# Mutating a nanobody against ribonuclease H from Pseudobutyrivibrio

Target, ribonuclease H: MAKNNFYAVKNGRNPGIYKTWDECQKNTSGFSGAVFKGFPTLEEAKAYMEFEDSGKWDGALDLPDVYAFTDGSFNATTGVYGFGGFLHYSQVEPDIEIRGNGCDPDEATSRNVAGEVHGAVAAIEKAVELGLSELTIYYDYEGVAKWPTGLWKANKKISQFYVEKYSALKDKIHVKFVHVNAHTGIPGNEAADAMAKEEVGLSK

Starting nanobody (the binder), numbered sequentially along the chain: EVQLQASGGGLVQAGGSLRLSCAASRSLSSSYLSGWYRQAPGKQRELVASITSNGRTNYPDSVKGRFAISRDNAENTVYLQMNSLKPEDTAVYYCNTKYWGSGLFWGQGTQVTVSS

Co-folded model of the target and the binder:
Amino acid sequence: MAKNNFYAVKNGRNPGIYKTWDECQKNTSGFSGAVFKGFPTLEEAKAYMEFEDSGKWDGALDLPDVYAFTDGSFNATTGVYGFGGFLHYSQVEPDIEIRGNGCDPDEATSRNVAGEVHGAVAAIEKAVELGLSELTIYYDYEGVAKWPTGLWKANKKISQFYVEKYSALKDKIHVKFVHVNAHTGIPGNEAADAMAKEEVGLSK
Amino acid sequence: EVQLQASGGGLVQAGGSLRLSCAASRSLSSSYLSGWYRQAPGKQRELVASITSNGRTNYPDSVKGRFAISRDNAENTVYLQMNSLKPEDTAVYYCNTKYWGSGLFWGQGTQVTVSS
């Protein structure tokens, strides 16, 4: 059982990272809306603090200057996983398509989650390639945010790959994650979903 | 292919007003960002106004308070109301619109000339 050595307080009397439960409790006990979590390592606590948990995006909120919508898909008949999405970085240049597919048998066991991970990685890598300092990822599958921030344990090959890639990229760009509900009619997510299905041969 | 038709330019005296129109061949209901830009001879194209699908607008200081962008989804048109025009507003004005799914389209320019 992993021991907690750091306690990250996102919302409390004094947000920050603490080394003891007592200090965490002083900042959260009796505080309405307290948000905190314990971690074995400082790196995990820092990742948690960097996660932007502003709630779900409902399509009416302002979009940031640099963002991506990404989504994954899987064709059970062919074993192909894939991803679709768009990176917005300019008002005067077209969005960059974030798309691709693969069929590695070890990754395909994770089905559409393999696509979700590769899509997120591809969006972050593209933003780094362009020299961007920040990126907001609008995602559907919770693992996209929860694995790199340490909220979920990375127990499979695909999630371990994601955490490793994110760890290598996070010092080059600040990434924010914002959850969007699938199938609620949000056009950016629907566009990413349609592209992901096309990549795996499930589109019209 | 989406086509944008910019119109409404012309010659106007300083202090006057013009309204530019940018008619889109595809419904604006799937557009998330529209903008007006201008380019004077020998200068780079610059943002004049932008509007999101939820109505949030943005203007540079040089036109803030004088120009207003709006959109009419029923007419598939984005408008730029230009008031208190100055000779420095003389330029070719271009509109653009971005659609979900990476579609960015530009209209052809319309000339605005403001005489002193």

All structures and binding effects described here were computed, and none was measured in a laboratory.

## R56D

Predicted affinity after R56D turned out lower. In the binder's CDR2, R56 had packed against target D62 and formed a salt bridge with it. Aspartate probably replaced that attraction with repulsion, and the mutant could not be docked reliably. The starting sequence remained the working design.

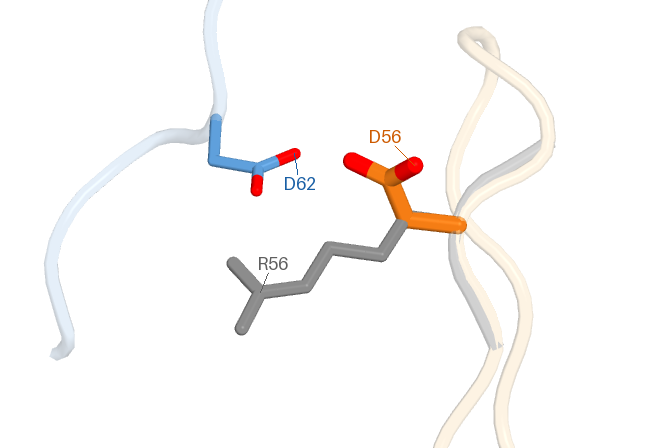
R56D overlaid on the earlier pose near target D62, with the old side chain gray, the new one orange and target residues blue. In every panel, a dashed line is a polar contact in that particular model; the text follows the consensus of the predictions, so the two can differ.

## N58K

Compared with the working design, N58K produced roughly equivalent predicted binding. CDR2 residue N58 had no lasting contact with the target, whereas lysine formed a salt bridge with target D65. Exposed ion pairs often gain little because both partners are already well solvated, which may explain the result. The mutation was not kept.

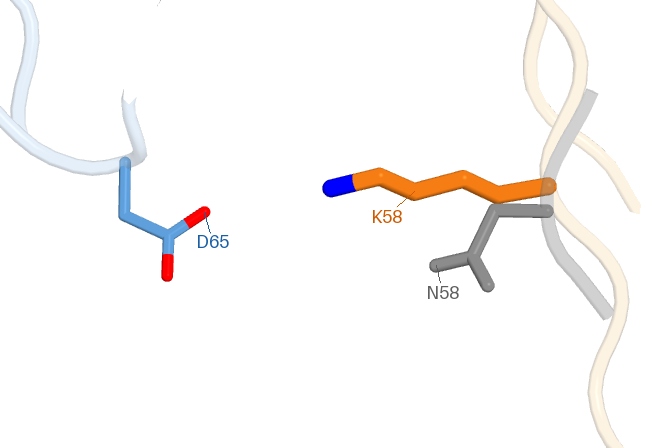
N58K with target D65.

## S102T + L104I

With S102T + L104I, predicted binding went down. In CDR3, S102 had rested against target D95, and L104 against target V92, E93 and P94. The mutant had no dependable binding geometry. Both replacements branch close to the backbone and may have crowded the loop, but their effects could not be separated.

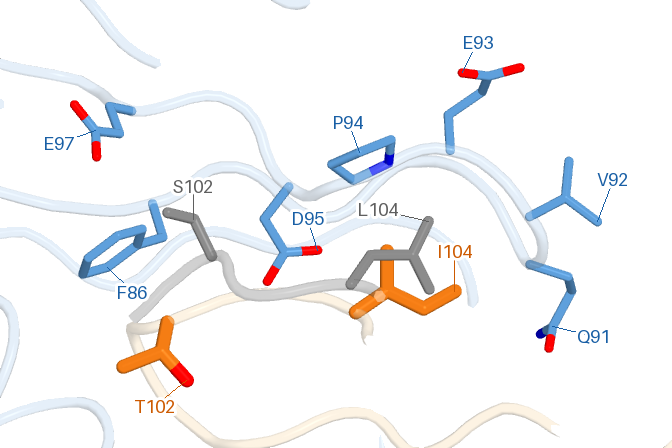
S102T + L104I with target F86, Q91 to D95, and E97.

## S102G

The S102G mutant was set against the working design, and its predicted binding was superior. Serine had packed against target D95, which glycine only grazed. Losing a contact can help if the side chain was in the way, and glycine may also have let CDR3 bend more comfortably. This mutant became the working design.

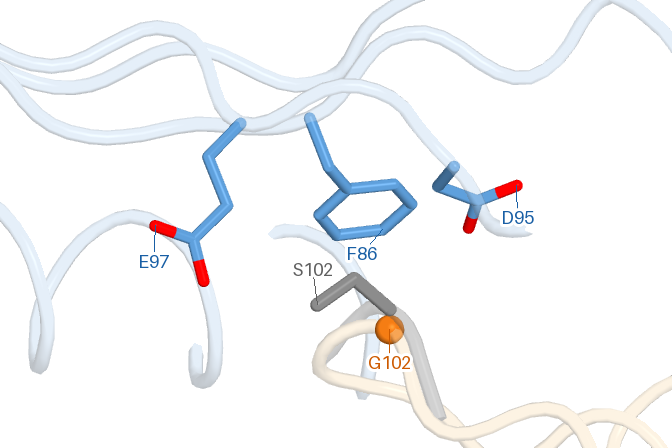
S102G with target F86, D95 and E97.

## G101Y

The predicted effect of G101Y on binding was negative. CDR3 residue G101 had lightly brushed target F86, A191 and M195, and tyrosine packed against F86 and A191. Despite that added packing, the ring was probably too bulky, or the loop needed glycine's flexibility. G101 stayed.

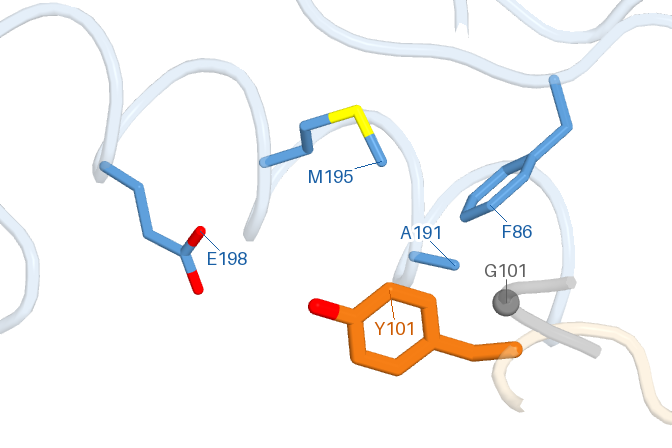
G101Y with target F86, A191, M195 and E198.

## R56T

Computed affinity after R56T was essentially unchanged. In this working design, R56 made only marginal contact with target D62, while threonine packed against it and formed a hydrogen bond. Taken with R56D, this suggested that a neutral hydrogen-bond donor was acceptable here and a negative charge was not. Arginine was retained.

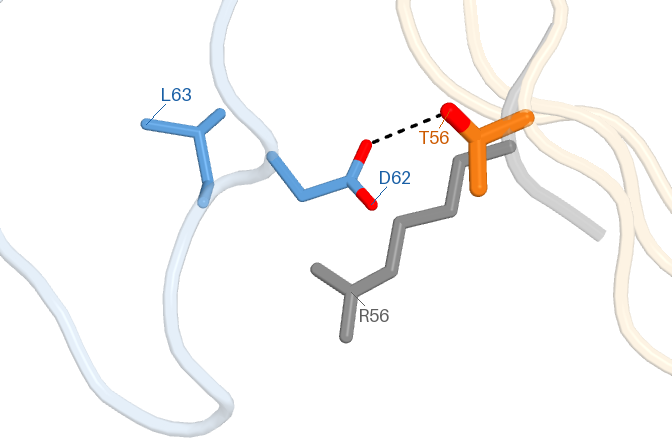
R56T with target D62 and L63.

## Y32P

Relative to the working design, Y32P produced much tighter predicted binding. CDR1 residue Y32 had hydrogen-bonded to target H88 and D95, whereas proline just skimmed target L63 and Y67.

The gains appeared elsewhere in the binder. R56 formed a hydrogen bond to the backbone of target L63, K98 packed against target D95, and G102 made a backbone-to-backbone hydrogen bond with D95. Removing the ring may have let the neighboring loops settle closer, and proline may have stiffened CDR1. The working design now carried Y32P + S102G.

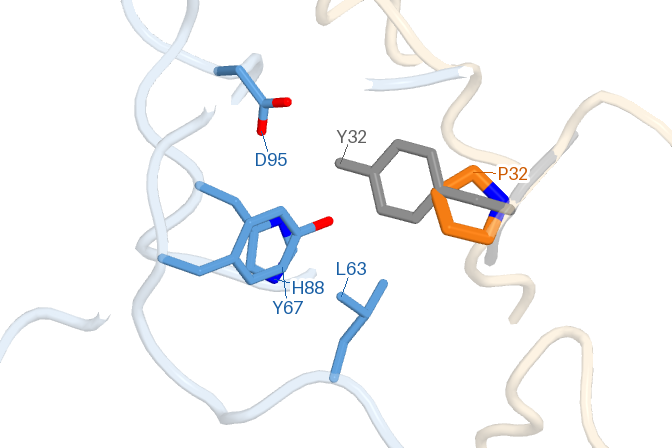
Y32P with target L63, Y67, H88 and D95.

## N54G + G102P

Predicted binding fell with N54G + G102P. CDR2 residue N54 had been hydrogen-bonded to target D62. Glycine merely grazed target A60 and D62, although binder T52 picked up a hydrogen bond to D62. At position 102, proline packed against target E97 and lost the backbone bond to D95. Either mutation could have contributed, and neither was kept.

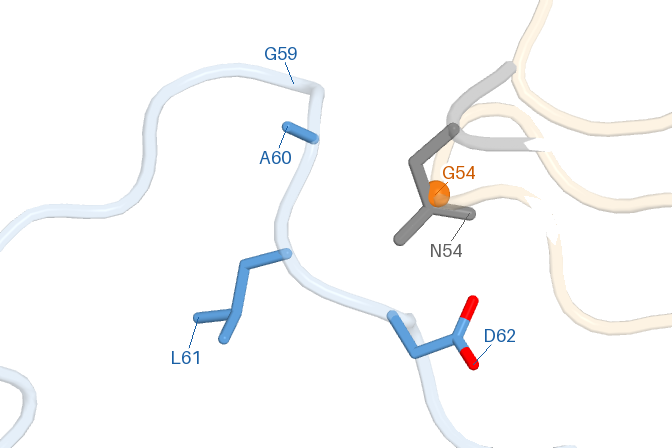
N54G from the double mutant, with target G59, A60, L61 and D62.

## N54S

Set against the working design, the N54S mutant was about indistinguishable in predicted binding. Serine preserved the hydrogen bond to target D62 and also packed against it. A hydroxyl apparently served this carboxylate as well as an amide did. The working design was left as it was.

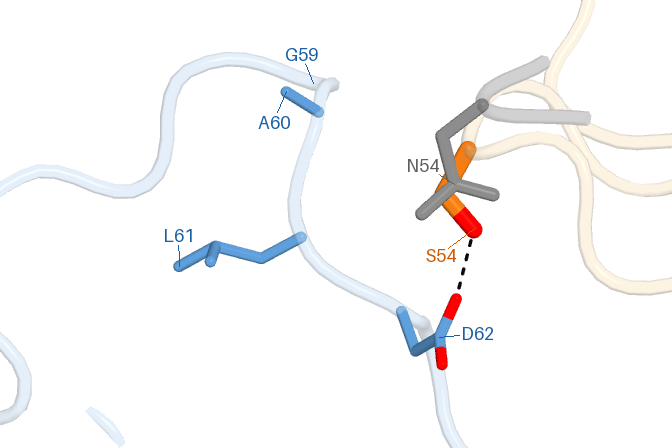
N54S with target G59, A60, L61 and D62.

## N54S + G103D

The effect of N54S + G103D on modelled binding was positive. S54 again kept the hydrogen bond to target D62, while CDR3 position 103 had no persistent target contact as either glycine or aspartate. Because N54S alone had been neutral, the gain pointed to G103D, by itself or together with serine. The contacts did not explain it, though an effect on loop shape is possible. Both mutations joined the working design.

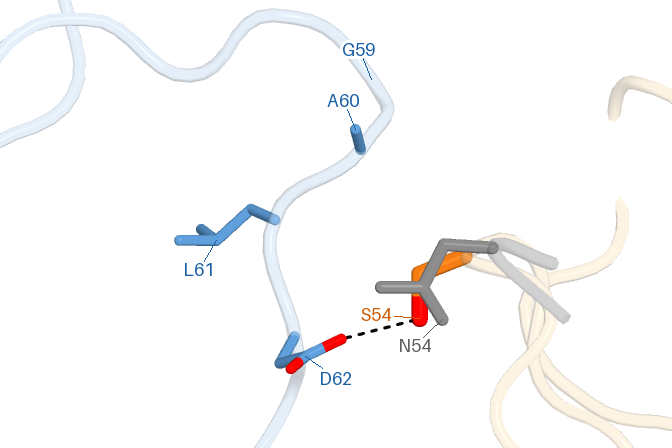
N54S from the double mutant, with target G59, A60, L61 and D62.

## G102L

Predicted affinity after G102L turned out far lower. Binder G102 had been bonded to target D95 through its backbone, and the leucine mutant gave no trustworthy complex. With the two main chains so close, there was probably no room for a large side chain.

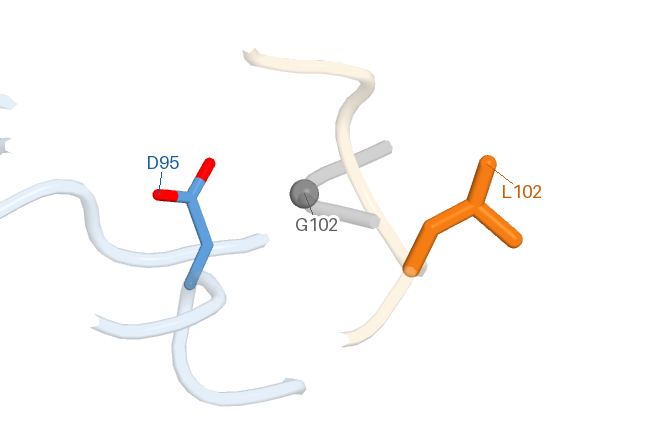
G102L overlaid on the earlier pose near target D95.

## L33S + R56Y

Compared with the working design, L33S + R56Y produced much looser predicted binding. CDR1 residue L33 had packed against target Q91. Binder R56 had packed against target D62, formed a salt bridge with it and hydrogen-bonded to the L63 backbone. The mutant's position on the target was uncertain. Serine offers less packing surface and tyrosine lacks arginine's charge, so either could have been responsible.

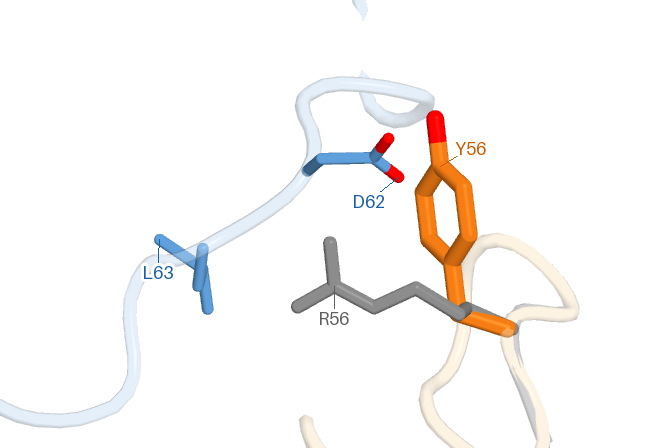
R56Y from the double mutant, overlaid on the earlier pose near target D62 and L63.

## G102P

With G102P, predicted binding dropped sharply. Proline packed against target D95 and E97, but the backbone bond to D95 disappeared, as did the bond from binder R56 to the target L63 backbone. Proline has no backbone NH and restricts the chain's angles, so it may have distorted CDR3 and shifted the binder. It could also account for the earlier loss with N54G + G102P.

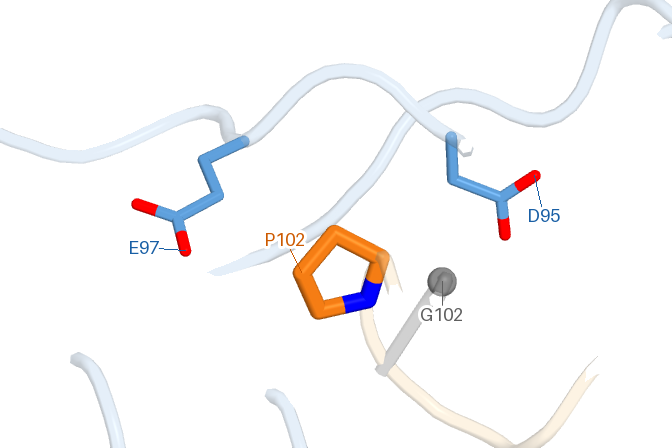
G102P with target D95 and E97.

## S50L

The S50L mutant proved inferior to the working design in predicted binding. CDR2 residue S50 had only lightly contacted target Q91, and leucine packed against it. However, binder framework residue Y37 lost its hydrogen bond to Q91, and binder R56 lost its bond to the target L63 backbone. The larger side chain seemed to gain packing by displacing more useful interactions.

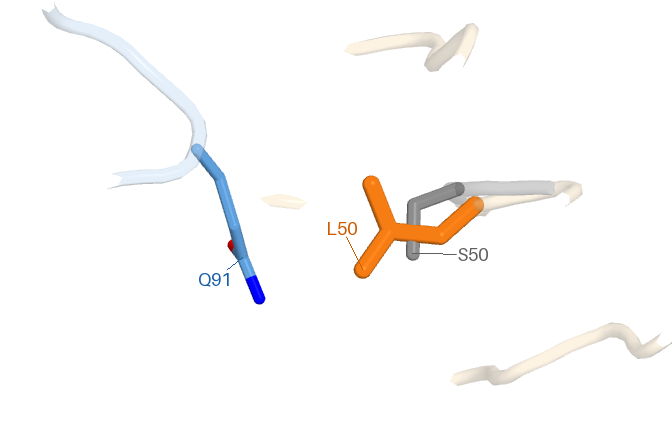
S50L with target Q91.

## S50N + L104Y

The predicted effect of S50N + L104Y on binding was strongly negative. Binder S50 had sat at the edge of target Q91, and binder L104 had lain against target V92, E93 and P94. No convincing arrangement emerged for the mutant. Both side chains grew, so crowding was plausible at either site.

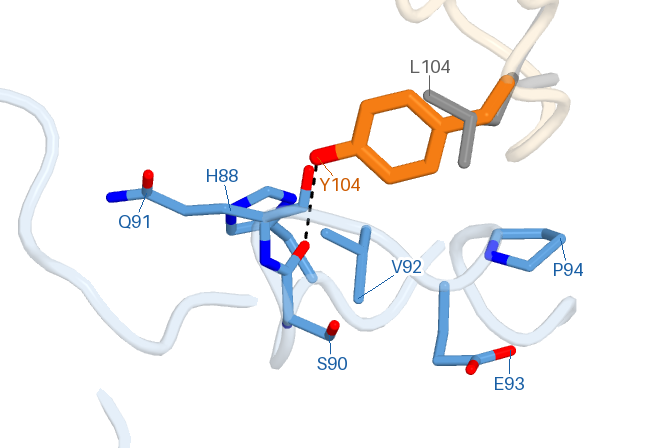
L104Y from the double mutant, with target H88 and S90 to P94.

## G102Y

Computed affinity after G102Y was much lower. Where glycine had formed the backbone bond with target D95, tyrosine left the binder without a well-defined placement. As with leucine, the likely cause was bulk at a point of close approach.

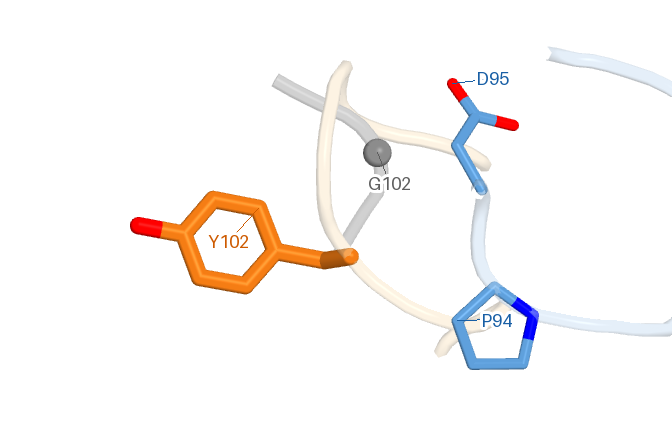
G102Y overlaid on the earlier pose near target P94 and D95.

## G101Y in the later working design

Repeated in this background, G101Y produced far looser predicted binding. Binder G101 had lightly contacted target F86, D95, A191 and M195, while tyrosine packed only against A191. The penalty was larger than before, perhaps because a more closely seated CDR3 had less freedom to accommodate the ring.

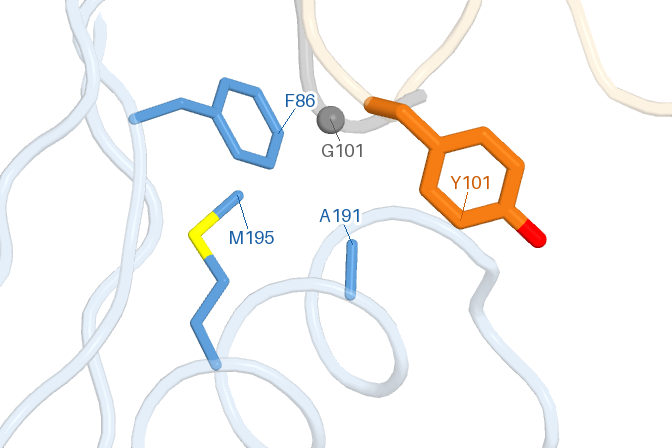
G101Y with target F86, A191 and M195.

## L33F + G102N

Predicted binding went down steeply with L33F + G102N. Binder L33 had packed against target Q91, binder G102 had bonded to the target D95 backbone, and the mutant could not be placed with any certainty. The result fitted the pattern at position 102, but phenylalanine may also have crowded Q91.

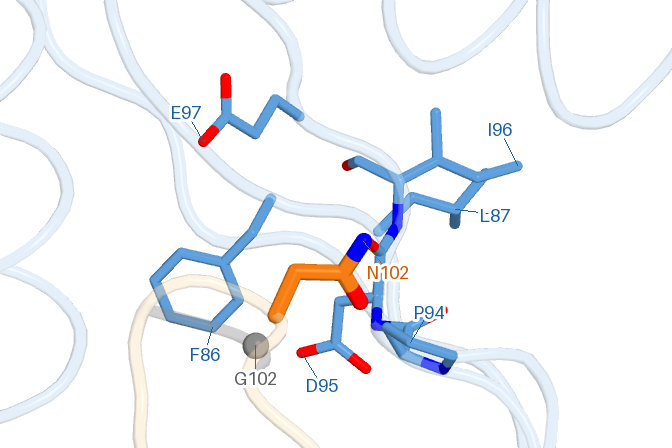
G102N from the double mutant, overlaid on the earlier pose near target F86, L87 and P94 to E97.

## The final design

The best design overall carried Y32P + N54S + S102G + G103D. It was predicted to bind far better than the starting nanobody, and its interface was modelled with confidence.

Final sequence: EVQLQASGGGLVQAGGSLRLSCAASRSLSSSPLSGWYRQAPGKQRELVASITSSGRTNYPDSVKGRFAISRDNAENTVYLQMNSLKPEDTAVYYCNTKYWGGDLFWGQGTQVTVSS

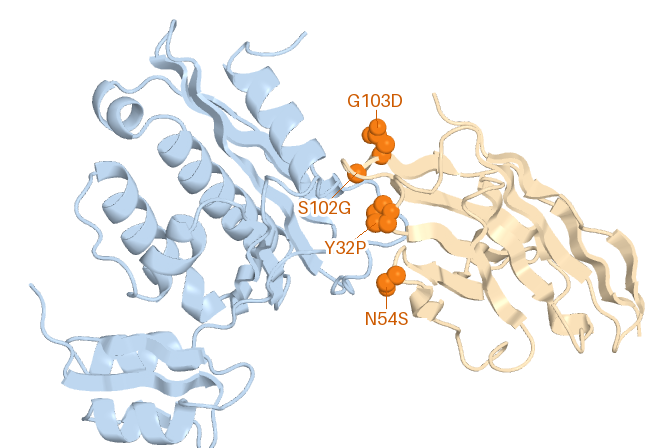
The final complex, with the target pale blue, the binder pale orange and the side chains that differ from the start as orange spheres.

## What this target wants from a binder

The predictions favored a close fit along target H88 to D95. Binder K98 formed a salt bridge with D95 and hydrogen bonds to H88 and the backbones of S90 and E93. Target Q91 was held by packing from binder L33 and hydrogen bonds from binder Y37 and N96, while binder Y37, L104 and W106 covered target V92. Nearby, binder W100 supplied a large aromatic surface against target W57, L63, F69, F86, P187 and G188. Y37, N96, K98, W100 and W106 were never mutated, so their importance is inferred from contacts alone.

Around target D62, the models favored hydrogen-bond donors: serine or asparagine at binder position 54, and arginine at 56, where threonine was comparable in an earlier background. They also preferred proline to tyrosine at binder position 32, glycine at 101 and 102, a small serine at 50, and aspartate at 103 alongside S54.

The predictions argued against a negative charge facing target D62, added bulk at binder positions 50 and 101, and every alternative to glycine tried at 102. Binder L33 and L104 were changed only in unfavorable pairs, so keeping leucine at both is the cautious choice. Overall, the models rewarded room for the binder's loops to settle more than they rewarded extra side-chain contacts.